The target is the divalent-cation tolerance protein CutA from a Euryarchaeota archaeon.

Target sequence: MGNILWLLKTTLPDSWREFEVTSFAQTLVESGAACVQHHKVSSTYKWEGQVQSDTEWSLQVKVSDSNKQSVISKIEEEHPYDVPQIVIHECDASADYSEWVNSQ

Starting nanobody binder, numbered sequentially along the chain: QVQLQESGGGLVQAGGSLRLSCAASGSDLTFKGMGWYRQAPGKLRELVAAIIGGSIESYADSVKGRFTISRDNAKNTVYLQMNSLKAEDTAVYYCNAEHMKVRIATNYWGQGTQVTVSS

Co-folded model of the target and the binder:
């Protein structure tokens, strides 16, 4: 019971301007996300046998359990990748904040 | 093999309008990124307008308010409506389709269509 909310993490290409990232975030809020944060990150990964390092936008999405699947579906719909990163965390949060998220 | 078929270019007087079309064929891929770049003589190819995600649109500052991009997903076709054309819009316009699986992009290009804006 307690103070549960969901944190979704996805990324967008570094080539997107911040306004375009914000437009993407707006589509998630319209689909039920309570809050979307974004920032630049450096990523290191292996691709076709070679280690790559570059930048991208990281997005953090707070959402209620009831709206979680709608927002995941919107990420899949709007995302430029065929296989986007969608990492899903069940989180405890402070009581008042979780209440606000769950009322959205 | 992916092929991009452009149409709609030509000669037009300043203040006029043109509509460019580009259809992608020869692939089962769904292109979430499709759009238009242009290159004037002696200049680098630059973005004009693109749909870069499902519905997210990107425009060059110089064309905002004058150009509108749209897409028919059923036909894998992207359109560029160009209004209030200026001499500075004279260039070869290239269709681009972008496929990104996880992070790495593969870009496909059309052969280009000339747009010439006269005074």
């Amino acid at each position: 019971m307690g103070n549960i909310l969901w944190l979704l993490k996805t990324t967008l290409p570094d080539s997107w301007r911040e306004f375009e990232v914000t437009s993407f975030a707006q589509t998630l809020v319209e689909s039920g996300a309570a809050c979307v944060q974004h920032h630049k990150v450096s990523s290191t990964y292996k691709w076709e046998g070679q280690v790559q390092s570059d930048t991208e936008w990281s997005l953090q999405v707070k959402v209620s359990d009831s709206n979680k699947q709608s927002v995941i579906s919107k990420i899949e719909e709007e995302h430029p990748y065929d296989v986007p990163q969608i990492v899903i965390h069940e989180c405890d949060a402070s009581a008042d904040y979780s209440e606000w998220v769950n009322s959205q | 093999q992916v092929q991009l078929q452009e149409s709609g270019g030509g000669l037009v007087q300043a203040g006029g309008s043109l509509r460019l079309s580009c259809a992608a064929s020869g692939s089962d891929l769904t292109f979430k990124g499709m759009g238009w770049y242009r290159q004037a003589p002696g200049k680098l190819r630059e973005l004009v307008a693109a749909i870069i995600g499902g519905s997210i649109e990107s425009y060059a500052d110089s064309v905002k308010g004058r150009f509108t991009i749209s897409r028919d997903n059923a036909k894998n076709t992207v359109y560029l409506q160009m209004n209030s054309l200026k001499a500075e819009d004279t260039a070869v316009y290239y269709c681009n389709a972008e496929h990104m699986k996880v992070r790495i992009a593969t870009n496909y290009w059309g052969q280009g269509t000339q747009v010439t804006v006269s005074s």

All structures and binding outcomes here are computed predictions, untested by experiment.

Q: Could changing the binder's Ser58 to Tyr and Ile104 to Leu weaken the interaction?

A: Yes, it likely weakens it greatly, so the starting design remains the incumbent, the best so far. There, Ser58 in CDR2 hydrogen-bonds to target Glu20, and Ile104 in CDR3 rests against target Trp47. Tyrosine may be too bulky for serine's place, but the candidate has no reliable pose to check.

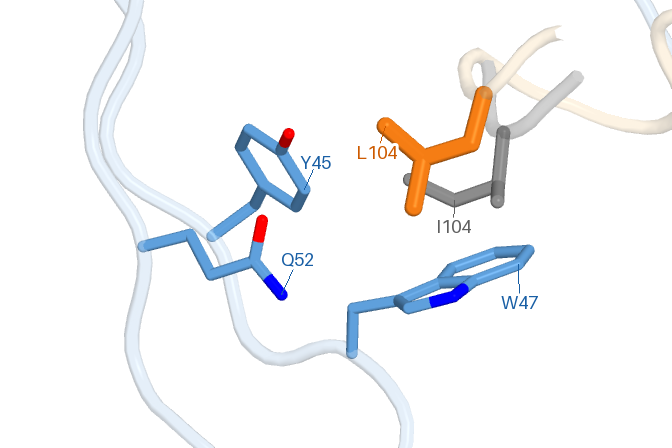
Binder Ile104 to Leu, with the old side chain gray, the new one orange, and target Tyr45, Trp47 and Gln52 blue. Dashes in these pictures mark polar contacts in a single prediction; a bond that most other predictions lack is treated as absent in the text.

Q: Is a candidate with Gly53 to Arg and Ile104 to Leu likely to gain or lose affinity?

A: Likely to lose a great deal. Gly53 in CDR2 only grazes target Trp16, Glu78 and Pro80, and arginine may crowd that spot. With the candidate's placement uncertain, neither change can be singled out.

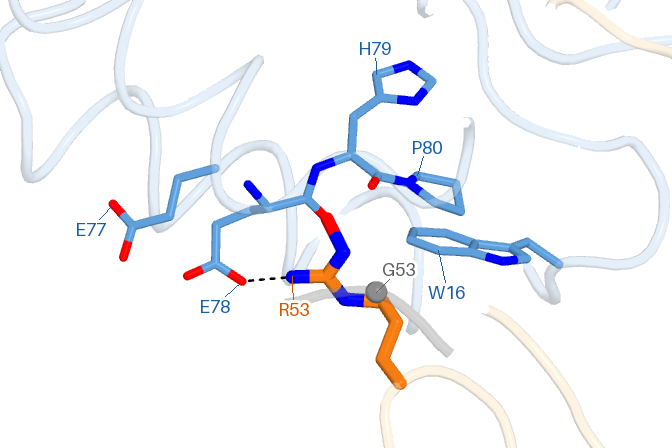
Binder Gly53 to Arg near target Trp16, Glu78 and Pro80.

Q: Do Gly53 to Ala and Arg103 to Phe cost us anything in binding?

A: Yes, predicted binding falls sharply. Arg103 in CDR3 lies against target Tyr45 and Tyr81 and forms salt bridges with target Asp54 and Glu56. Phenylalanine touches Tyr45 and Glu56 but cannot pair with their neighbourhood's negative charge, a plausible cause. Binder Ile56 also loses target Glu20. New packing, of Ala53 on target Trp16 and Pro80 and of binder Val102 on target Val83, does not compensate.

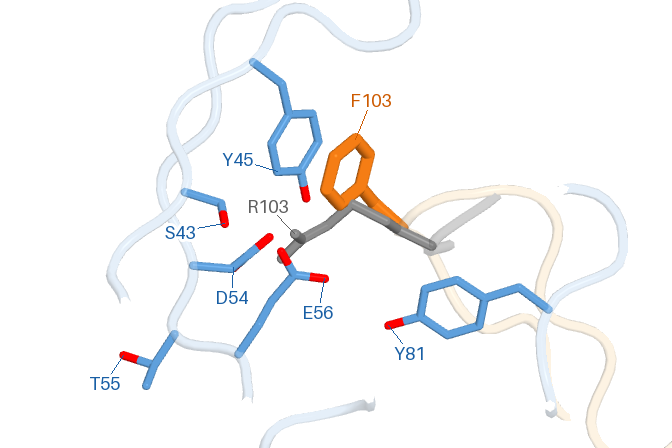
Binder Arg103 to Phe among target Tyr45, Asp54, Glu56 and Tyr81.

Q: Could Lys32 to Leu and Ser55 to Gly weaken the binder's hold?

A: Yes, probably severely. Lys32 in CDR1 hydrogen-bonds to the backbone of target Glu76 and His79 and leans on target Pro80, while Ser55 in CDR2 bonds to target Glu78. No dependable complex emerges, perhaps because neither replacement offers a hydrogen-bonding side chain.

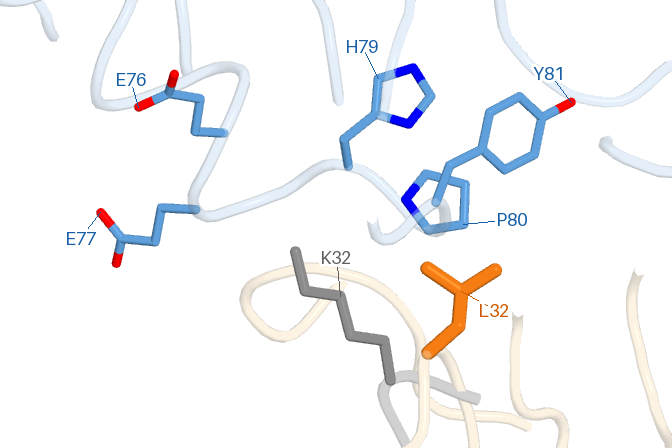
Binder Lys32 to Leu, overlaid on the incumbent's pose, near target Glu76, His79 and Pro80.

Q: Is the binder likely to gain or lose affinity with Ile52 to Leu and Ile56 to Val?

A: Likely to gain, and this candidate becomes the incumbent. Both CDR2 positions still pack against target Trp16 and Glu20, and Val56 also keeps target Ser23 and Phe24. Binder Ser58 adds packing against Glu20. The reshaped hydrophobic pair may sit more comfortably on this partly aromatic patch.

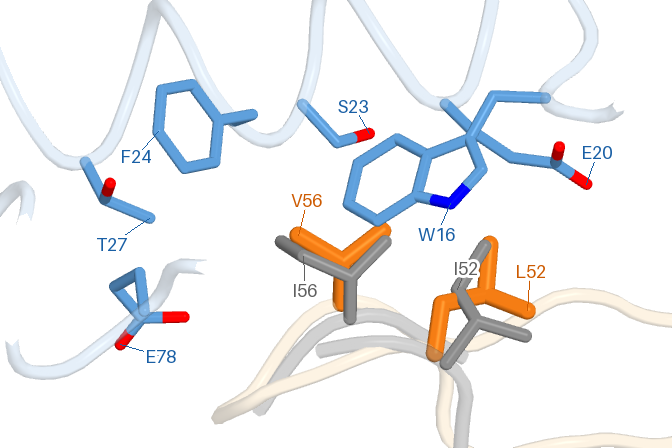
Binder Ile52 to Leu and Ile56 to Val beside target Trp16, Glu20, Ser23 and Phe24.

Q: Do Lys32 to Arg and Arg103 to Ala cost the binder anything?

A: Yes, a large loss of binding is predicted, with no trustworthy pose. Alanine cannot reproduce Arg103's salt bridges, its tyrosine packing or its hydrogen bond to target Tyr45. Arginine at 32 preserves the charge but may fit the target backbone differently from lysine.

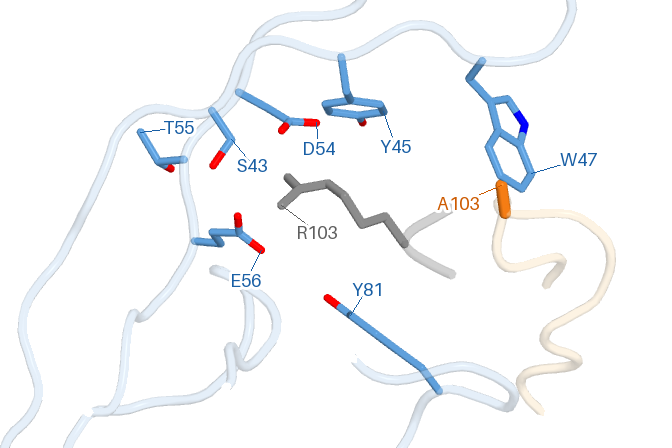
Binder Arg103 to Ala, overlaid on the incumbent's pose, near target Tyr45, Asp54 and Glu56.

Q: Could the binder changes Ser58 to Ala and Val102 to Ile weaken the interaction?

A: Yes, they likely weaken it. The incumbent's Ser58 hydrogen-bonds to target Arg17 and Glu20, whereas alanine, lacking the hydroxyl, merely brushes Glu20. Isoleucine at 102 in CDR3 meets target Trp47 as valine does, but binder Arg103 loses its packing on target Tyr81. Either loss could matter.

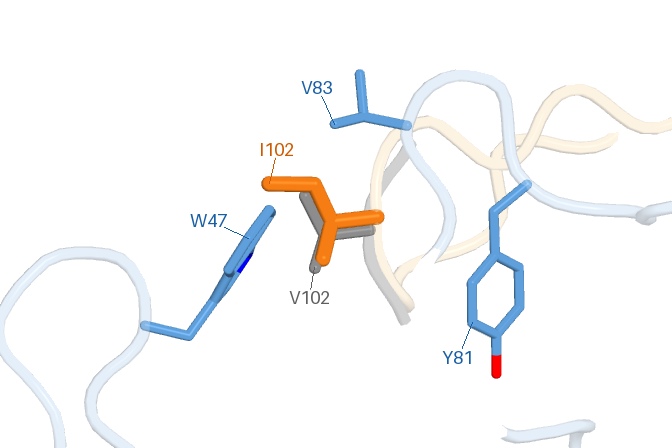
Binder Val102 to Ile near target Trp47, Tyr81 and Val83.

Q: Should we expect a candidate with Thr30 to Val and Val102 to Met to gain or lose affinity?

A: A gain is expected, and both changes carry forward. Position 30 in CDR1 makes no lasting target contact before or after. Position 102 trades target Trp47 for target Val83, while binder Ser58 stops packing against target Glu20. Flexible methionine may suit the hydrophobic Val83, though an indirect contribution from Val30 remains possible.

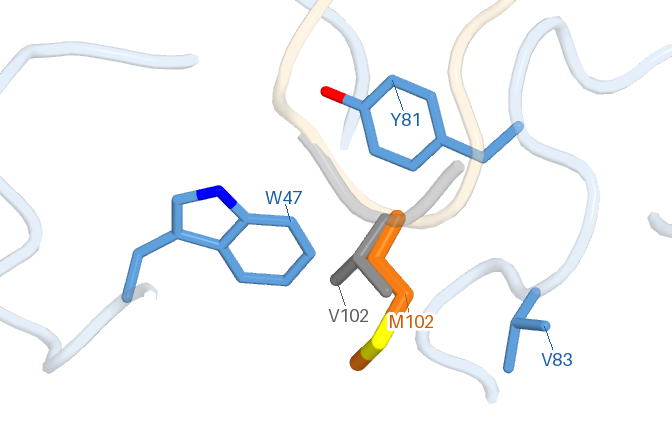
Binder Val102 to Met near target Trp47, Tyr81 and Val83.

Q: Does changing the binder's Glu57 to Ile and Met100 to Arg cost us any binding?

A: No, predicted binding improves, making this the incumbent. Glu57 in CDR2 skims target Glu20, while isoleucine has no steady contact. In CDR3, Arg100 keeps methionine's packing on target Pro13 and Tyr81 and its backbone bond to target Asp82, but loses target Pro80. These contacts do not explain the gain. Removing a negative charge and adding a positive one may suit this acidic surface.

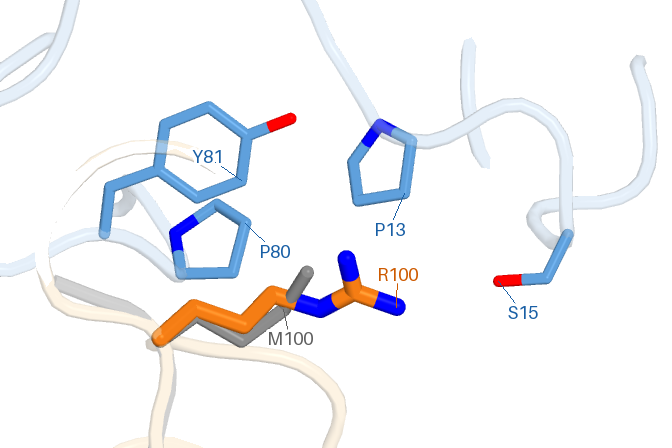
Binder Met100 to Arg near target Pro13, Pro80 and Tyr81.

Q: Could Leu52 to Tyr and Arg103 to Gly loosen the binder's grip?

A: Yes, likely by a wide margin, and the candidate cannot be placed with confidence. Glycine removes the side chain that pairs with target Asp54 and Glu56, while tyrosine may overfill leucine's space against target Trp16 and Glu20.

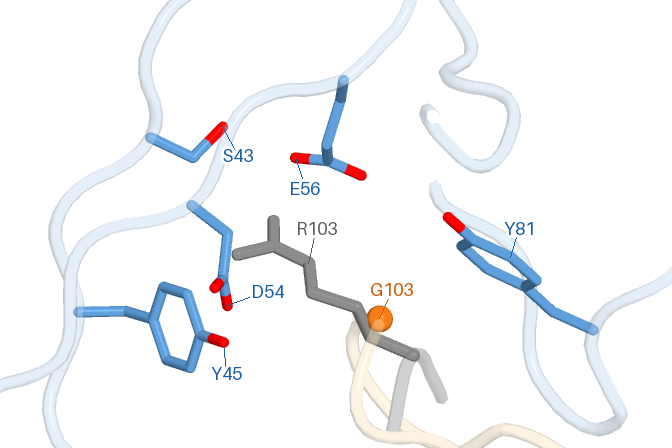
Binder Arg103 to Gly among target Tyr45, Asp54, Glu56 and Tyr81.

Q: Is a candidate with Val30 to Pro and Arg103 to Phe likely to gain or lose affinity?

A: Likely to lose it. Position 30 still has no stable target contact. Phe103 keeps packing against target Tyr45 and Glu56 and swaps target Tyr81 for Trp47, but the salt bridges disappear. Aromatic contact seems a poor substitute for charge here, although proline might also disturb CDR1.

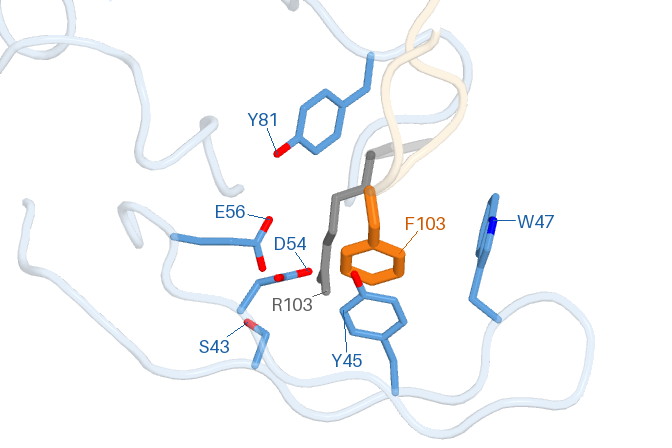
Binder Arg103 to Phe among target Tyr45, Trp47, Asp54 and Glu56.

Q: Do the binder changes Arg100 to Lys and Ile104 to Leu carry a cost?

A: Yes, modelled binding drops. Lys100 retains target Tyr81 and the backbone bond to target Asp82 but loses target Pro13. Leu104 still meets target Trp47. Binder Arg103 gains a hydrogen bond to target Tyr45 while slipping off Tyr81. Since charge is unchanged, side-chain shape probably matters.

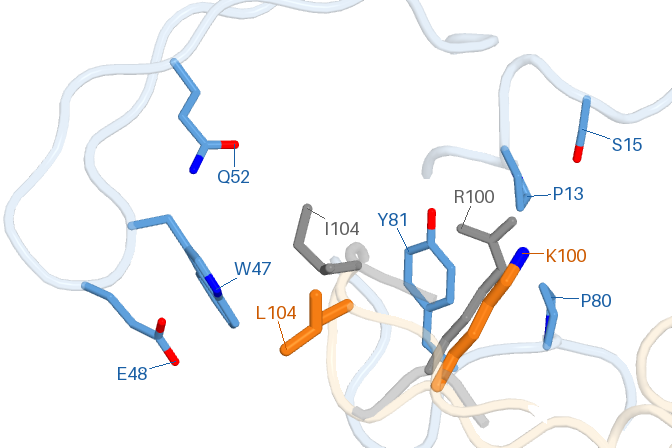
Binder Arg100 to Lys and Ile104 to Leu near target Pro13, Trp47 and Tyr81.

Q: Could changing the binder's Tyr59 to Glu and His99 to Tyr weaken the interaction?

A: Yes, it likely becomes much weaker, and no convincing pose is found. In the incumbent, Tyr59 in CDR2 makes a backbone hydrogen bond with target Arg17, and His99 in CDR3 bonds to target Asp82. Tyrosine may be too long to keep histidine's bond, and glutamate adds negative charge against an acidic target.

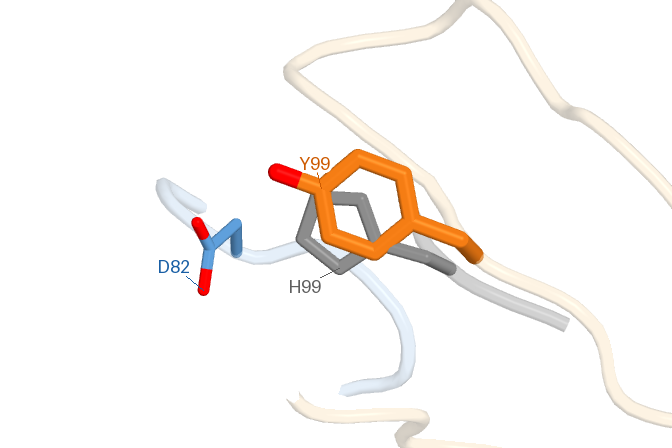
Binder His99 to Tyr beside target Asp82.

Q: Is the binder's affinity likely to rise or fall with Gly53 to Leu and Gly54 to Arg?

A: Likely to fall steeply. Leu53 replaces glycine's faint contacts with a backbone hydrogen bond to target Glu78. Arg54, like Gly54, has a backbone bond to Glu78, and adds packing and a salt bridge with target Glu77. Binder Lys32 gains a bond to target Tyr81's backbone. However, binder Ser55 loses its bonds to Glu78, and binder Leu52 exchanges target Glu20 for Pro80. The added bulk may displace CDR2.

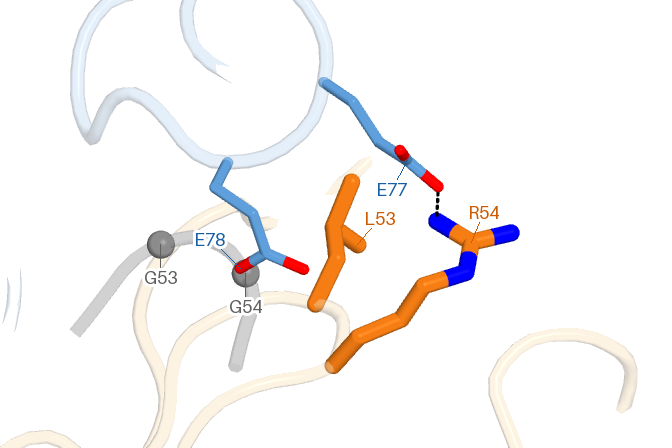
Binder Gly53 to Leu and Gly54 to Arg near target Glu77 and Glu78, with the incumbent overlaid on the candidate's pose.

Q: Do Leu52 to Asp and Gly53 to Ile cost the binder anything?

A: Yes, the predicted cost is heavy, and the binding position is uncertain. Aspartate would put a negative charge where leucine lies against target Trp16 and Glu20. Branched isoleucine may not fit where glycine skirts target Glu77 through Pro80.

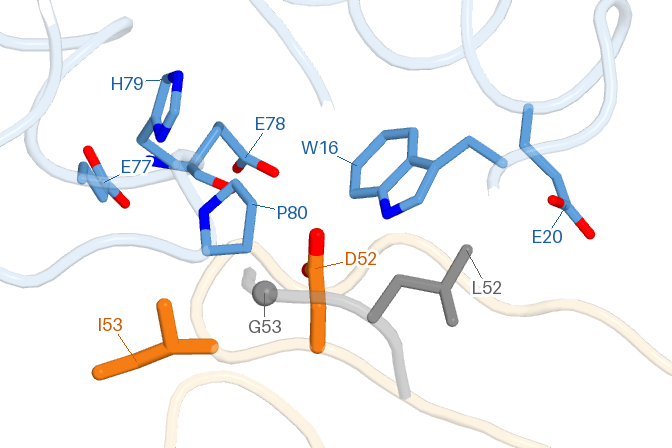
Binder Leu52 to Asp and Gly53 to Ile, overlaid on the incumbent's pose, near target Trp16, Glu20 and Glu78.

Q: Could Tyr59 to Arg and Arg100 to Gly weaken the binder's hold?

A: Yes, probably drastically, leaving no reliable pose. Glycine cannot fill Arg100's place against target Pro13 and Tyr81, and may loosen the backbone that bonds to target Asp82. Arginine at 59 might be repelled by target Arg17, Tyr59's hydrogen-bond partner.

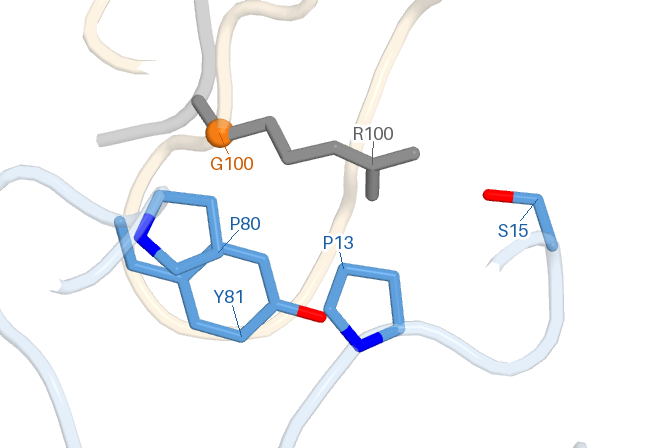
Binder Arg100 to Gly near target Pro13, Pro80 and Tyr81.

The best design overall carries Thr30 to Val, Ile52 to Leu, Ile56 to Val, Glu57 to Ile, Met100 to Arg and Val102 to Met. It is predicted to bind far better than the start, with a confidently modelled interface.

Final sequence: QVQLQESGGGLVQAGGSLRLSCAASGSDLVFKGMGWYRQAPGKLRELVAAILGGSVISYADSVKGRFTISRDNAKNTVYLQMNSLKAEDTAVYYCNAEHRKMRIATNYWGQGTQVTVSS

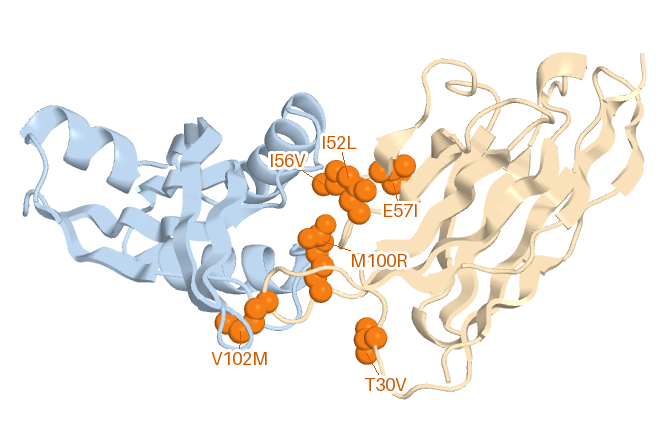
The final complex, with the target pale blue, the binder pale orange and the changed side chains as orange spheres.

The predictions favor a binder that meets CutA's acidic surface with positive charge and well-placed hydrogen bonds. In CDR3, that means Arg103 pairing with target Asp54 and Glu56 beside the tyrosines, His99 bonding to target Asp82, and the backbones of Arg100 and Lys101 holding the target's Asp82 and Val83 loop. Arg100 also covers target Pro13 and Tyr81, while hydrophobic Met102 and Ile104 meet target Val83 and Trp47. In CDR1, Lys32 reaches the backbone of target Glu76 and His79.

In CDR2, they favor modest aliphatic side chains at 52 and 56 against the target helix around Trp16 and Glu20, glycines at 53 and 54, and small hydroxyl side chains at 55 and 58 for target Glu78, Arg17 and Glu20, with Tyr59 retained. They disfavor removing the charge at 103, enlarging the glycines, stripping those hydroxyls, or putting an aromatic or acidic residue at 52. Because every candidate pairs two changes, each preference for a single position remains an inference.